# Side-chain substitutions in a minibinder against MarR

The target is the regulatory protein MarR from Spirochaetota.

Target sequence: MHQQLCALKDILRSITQLEEAIQATYHISLTEAMVLCAIDGGCRYAHDLAEDVGLSPSRLSRIIAGLERKGLLEREQNREDRRHWQNRPTEAGKTLLVHMKTEGIDIPPALESIILVHEKE

Starting binder: PRKFSFSFGGIRKLFEAVRRAERLVRQLAKQGLIDPALFPRLMRKLRKLSLFARANFRHEERRRRRRRRDQ

Backbone model:
């Protein structure tokens, strides 16, 4: 009972630390990381992307604009359908994505115990 | 310290851990052990991670299926 409440507080702290670690390491928010990863994975159009990441169109637009300002994302007009914009990572964006996949981030201790210990059990 | 990778395996592990955390939060809430002011914040954080993990997991699964078909 008391042990479960302590575990819950550790989980909340771990989630906050994960968000902070992403910001400190890659200088993007968790939400920006989500969007960039989804676009790299092939989700090119804005409305499909909003559905995939669970964001409103307006919030997604703000995140995309922020990634563009950081030089990580760019828009490309679809030559076959000029009414739609495609999102693609810049070379800097691709480099960041490779680092995220290969270098990752340090796991907060409480999150590590949840993810890695369950594997042993 | 271990590193969390944004690879398919890393995202899968995160998704499974988030699902376990969601079950724990719901169990404690049913027992009246969760501060009502805290519960919405917890669920928002867990949902954010769940959507992140699901989006990446679904995408990687499509890539793996395409590679198998092409072989």

All structures and outcomes here come from computation, not from experiment.

## Design 1: L14→Y/F52→K

Against the starting binder, our first working design, L14→Y/F52→K loses on predicted affinity. Binder L14 has no steady target contact, while F52 rests against target M34. The variant cannot be placed reliably. Putting a charge beside methionine is a plausible cost, though the bulkier Y14 could also matter.

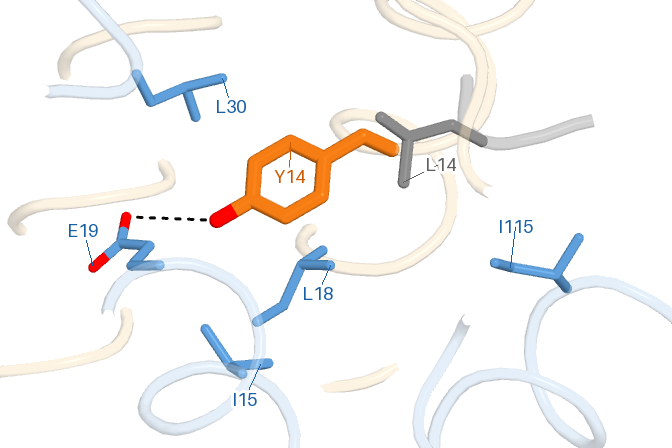
L14→Y near target I15, L18 and L30, with the old side chain gray, the new one orange and target residues blue. Each close-up shows one of several predicted models, with close polar atoms joined by dashes; a bond that most other predictions lack is treated as absent in the text.

## Design 2: L24→Y/N56→R

Carrying L24→Y/N56→R, the binder is predicted to bind better than the working design. Binder L24 only grazes target I11, whereas Y24 lies against A7 and I11. On helix 2, R56 similarly firms up a marginal contact with target C37. Longer reach probably helps at one or both positions, and both substitutions carry forward.

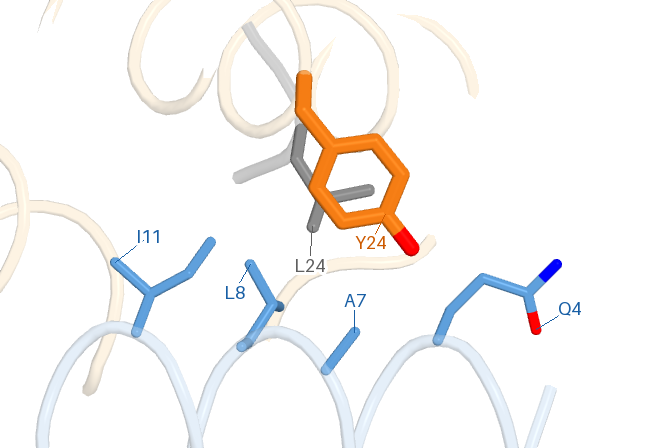
L24→Y beside target Q4, A7, L8 and I11.

## Design 3: L42→A/K45→R

For L42→A/K45→R, the predicted call is worse. A42 still meets target L8 and L12. R45 keeps the salt bridge to target E19 and adds a hydrogen bond to T16, but leaves L12, while binder K48 loses its own bridge to E19. Thinner hydrophobic coverage may outweigh the added bond.

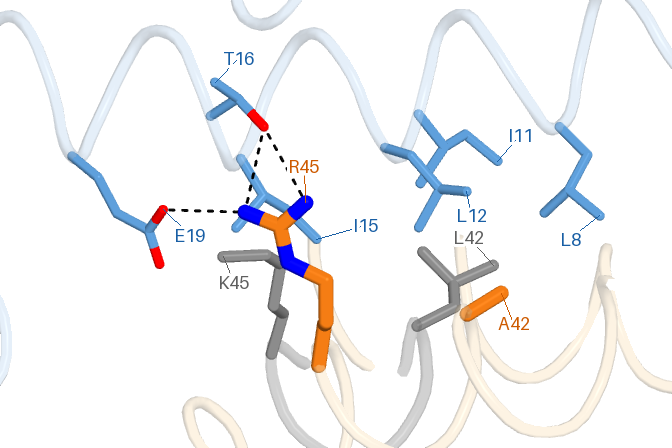
L42→A/K45→R with target L8, L12, I15, T16 and E19.

## Design 4: R2→P/F4→L/R20→S/R69→A

Against the working design, this variant loses heavily on predicted affinity. Binder R2 and F4 normally pair backbones with target I107 and I105, R20 hydrogen-bonds to the I114 backbone, and R69 has no steady partner. No dependable complex emerges. Proline lacks a backbone NH and could disrupt the pairing, but its effect is not isolated.

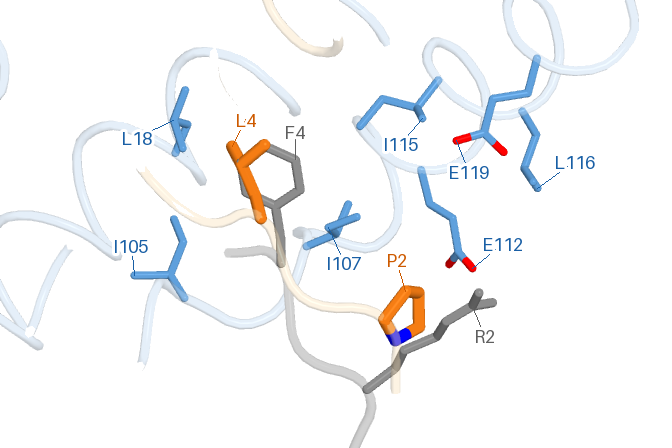
R2→P and F4→L near target I105, I107, E112 and I115.

## Design 5: V25→W/L46→I/K48→R/L49→K

With these substitutions, the binder is expected to bind far worse. In the working design, V25 skims target L8 and I11, L46 meets I15, K48 bridges to E19, and L49 nestles among I15, L18 and L30. The new placement is uncertain, but burying lysine in that greasy patch looks costly, and tryptophan may crowd helix 1.

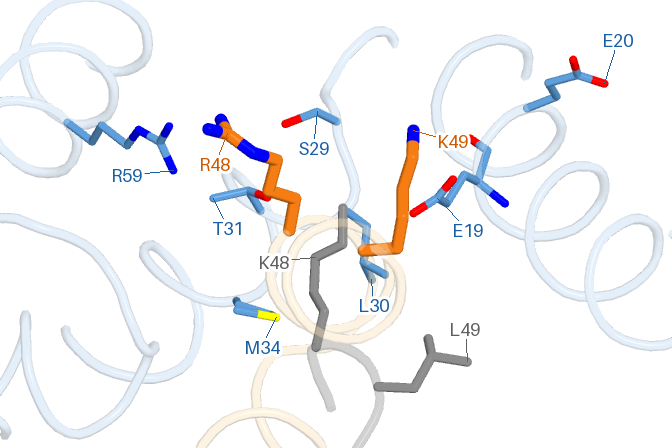
K48→R and L49→K overlaid on the earlier pose, near target E19, L30 and M34.

## Design 6: R2→V/K48→S

The prediction for R2→V/K48→S is much worse. Both substitutions remove salt-bridging side chains: binder R2 pairs with target E112, and K48 with E19 while leaning on L30 and M34. Losing those charges may explain the drop, although there is no trustworthy new structure to check.

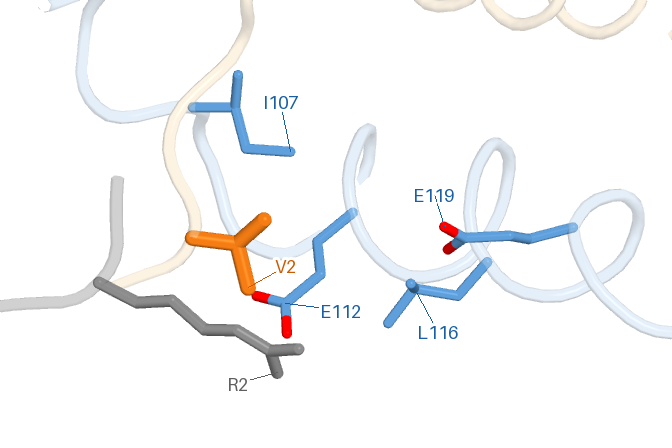
R2→V near target I107 and E112.

## Design 7: S7→D/L28→W/R41→T/L49→R

This variant falls far behind the working design on modelled affinity. Beforehand, binder S7 brushes target K101, L28 meets Q4 and L8, and R41 lies along L12. Afterwards the binding mode is unresolved. Position 49 again brings a positive charge to a hydrophobic patch, making it one suspect among several.

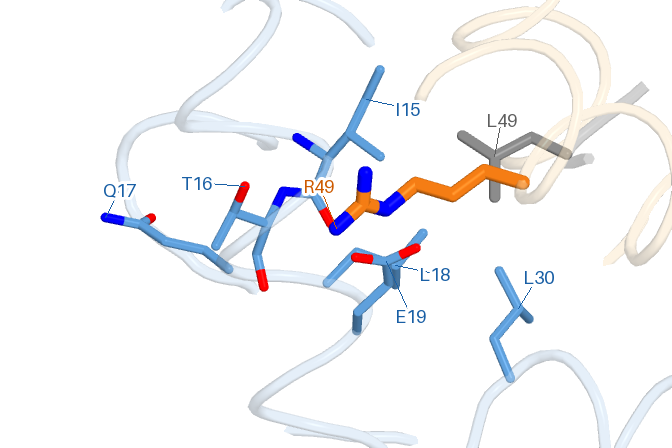
L49→R overlaid on the earlier pose, near target I15, L18 and L30.

## Design 8: R2→P/L28→E/L46→Q/L49→K

Carrying this set, the binder is predicted to bind far worse. Leucines facing target L8, I15 and L18 turn polar or charged, and the arginine that pairs with target E112 disappears. No reliable arrangement is found, which fits the general cost of stripping water from polar groups without offering them partners.

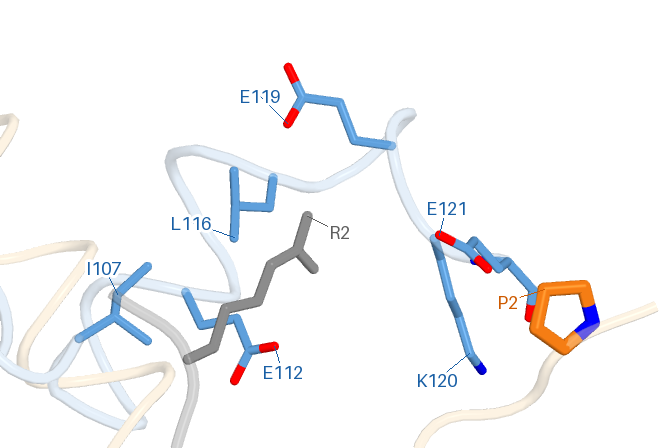
R2→P overlaid on the earlier pose, near target I107 and E112.

## Design 9: K3→R/Q31→D

For K3→R/Q31→D, the computed call is worse. R3 keeps the salt bridge to target D106, touches I105 and adds hydrogen bonds to the E103 and G104 backbones. Binder position 31 has no steady contact either way. The contacts don't explain this loss, though aspartate is generally a poor helix former.

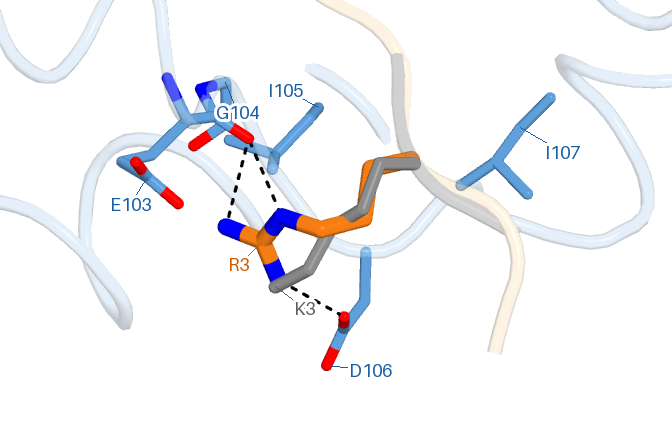
K3→R beside target E103, G104, I105 and D106.

## Design 10: L28→I/H59→A

Against the working design, L28→I/H59→A wins by a wide margin on predicted affinity. I28 retains the contacts with target Q4 and L8. Binder H59 covers target D40 and G41, whereas A59 meets only G41. Binder R63 now bridges to D40, and R62 reaches G42. Removing the ring may let helix 2 settle better, but I28 could contribute too. Both substitutions are kept.

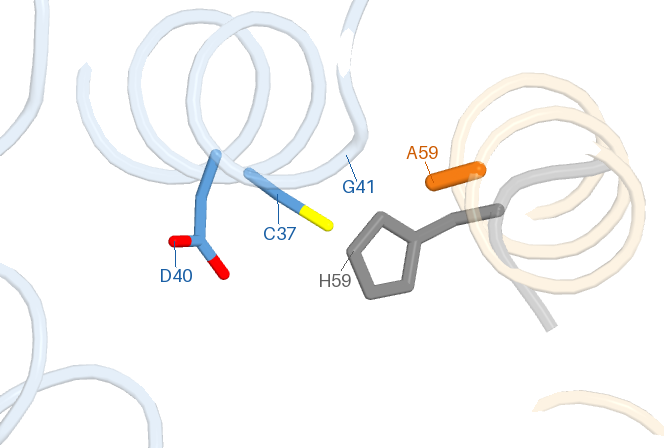
H59→A beside target C37, D40 and G41.

## Design 11: R2→F/Q31→G/K48→E/R58→K

With these changes, the binder is expected to bind much worse than the new working design. F2 preserves the backbone bond to target I107, K58 keeps the bridge to D52, and G31 gives up only a faint contact with Q4. E48, however, puts a negative charge near target E19, while binder V-shaped contacts aside, L49 loses target L18 and F52 loses A33. Repulsion is a likely contributor.

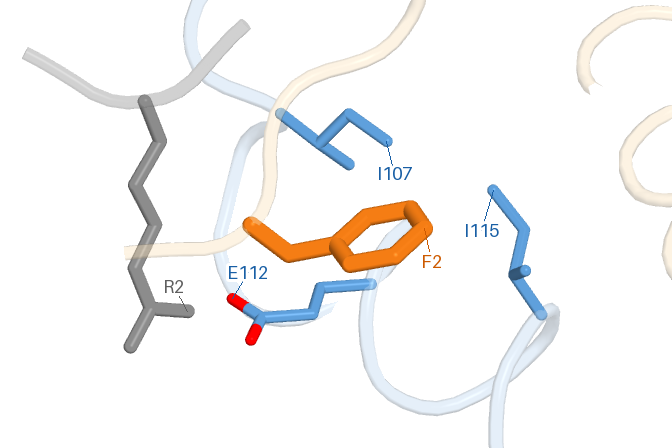
R2→F near target I107, E112 and I115, with the old binder overlaid on the new pose.

## Design 12: I28→M/L38→F/R56→Q/A59→E

Here the predicted verdict is far worse. In the working design, I28 and L38 both sit against target L8, R56 meets C37, and A59 meets G41. The variant has no convincing placement. Glutamate near target D40 might be repelled, and phenylalanine might crowd target L8.

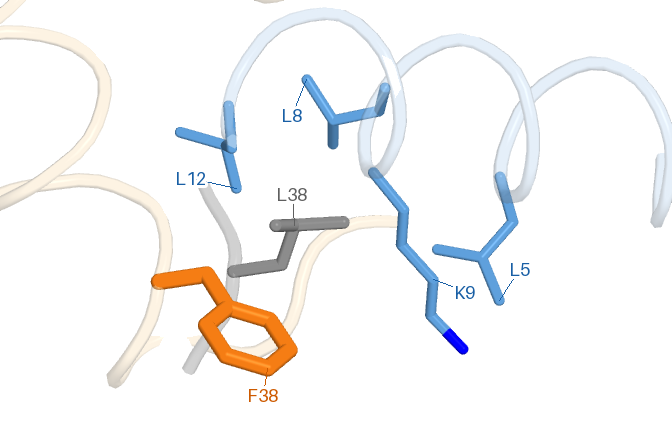
L38→F among target L5, L8, K9 and L12.

## Design 13: K3→R/K13→L/L49→V/R63→D

This variant beats the working design on predicted affinity. R3 again hydrogen-bonds to the target E103 and G104 backbones, and L13 gains a light touch on I115. V49 holds target I15 and L18 but releases L30. D63 gives up the bridge to target D40 while removing a positive charge near K101.

All four carry forward. Since K3→R also appears in the losing design 9, its extra bonds evidently don't guarantee a gain.

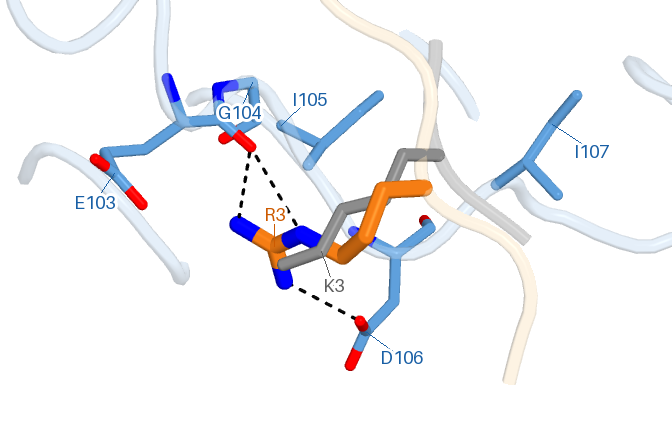
K3→R with target E103, G104, I105 and D106.

## Design 14: P1→K/F6→E/A17→I/A21→F

Carrying these substitutions, the binder is modelled to bind far worse. Binder P1 is peripheral, but F6 nests among target L18, I22, M100 and I105, a poor home for glutamate. A17 fits against target I114 and I115, and A21 against I11, so larger residues may not fit. The new geometry is too uncertain to separate these explanations.

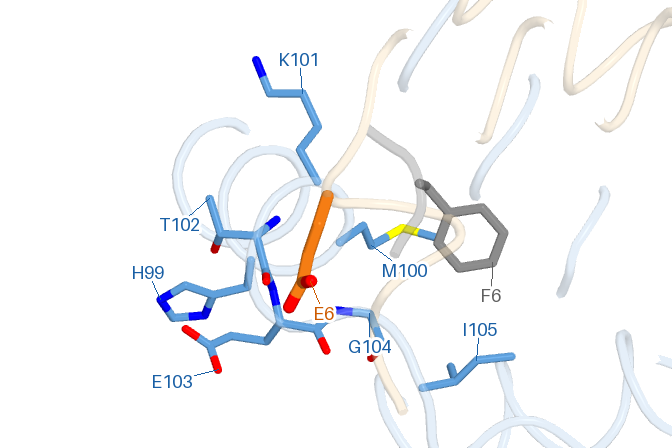
F6→E overlaid on the earlier pose, near target M100 and I105.

## Design 15: F4→L/R20→S

For F4→L/R20→S, the predicted call is about even, so the working design stays. L4 reproduces the backbone bond to target I105 and the contacts with I107 and I115. S20 loses the bond to target I114, while binder R2 gains a bridge to E119. Tolerance of this pair suggests R2→P is the problem in design 4, although R69→A and the different background leave doubt.

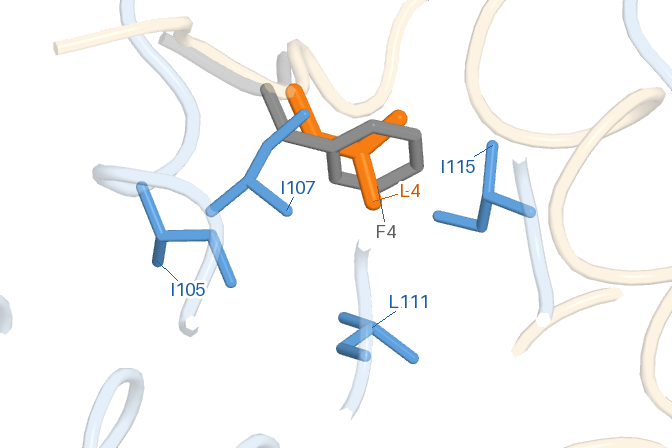
F4→L among target I105, I107, L111 and I115.

## Design 16: S5→F/F6→S/L42→V/F52→W

Against the working design, this variant loses badly on computed affinity. Binder S5 makes only glancing contacts, but serine at 6 would leave a hydrophobic pocket underfilled. Valine shortens the side chain facing target L8, I11 and L12, and tryptophan enlarges a ring already against L30, A33, M34 and C37. Without a credible bound structure, the blame cannot be divided.

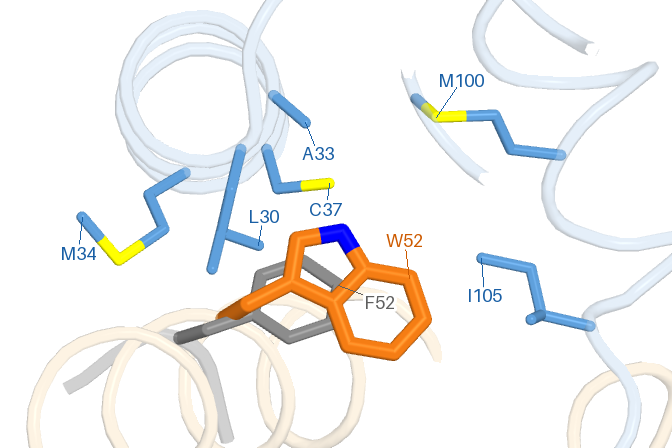
F52→W beside target L30, A33, M34 and C37.

## The final design and what MarR wants

Design 13 is the best overall and is predicted to bind far better than the start. It carries K3→R/K13→L/L24→Y/L28→I/L49→V/N56→R/H59→A/R63→D.

Final binder: PRRFSFSFGGIRLLFEAVRRAERYVRQIAKQGLIDPALFPRLMRKLRKVSLFARARFRAEERDRRRRRRDQ

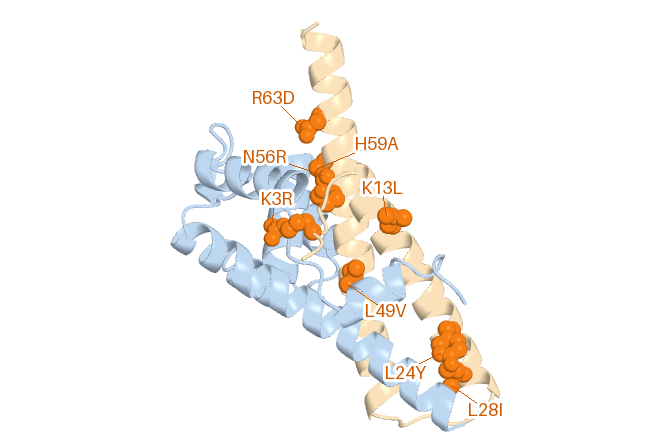
The final complex, with the target pale blue, the binder pale orange and side chains changed from the start as orange spheres.

The predictions favor an N-terminal binder loop that pairs backbones with target M100, I105 and I107, with phenylalanine at 6 and either phenylalanine or leucine at 4. They also favor hydrophobic coverage of the target helix from A7 to L18 by binder A21, Y24, I28, L42, L46 and V49, with F52 against target L30 and M34. Around that core, they favor positive side chains at binder 2, 3, 45 and 48, facing target E112, D106 and E19, plus a long side chain at 56 and a small one at 59.

Because the substitutions come in groups, the warnings are inferences: avoid charges at binder 6, 49 and 52, an acid at 48, proline at 2, a smaller residue at 42, and extra bulk at 17 and 21.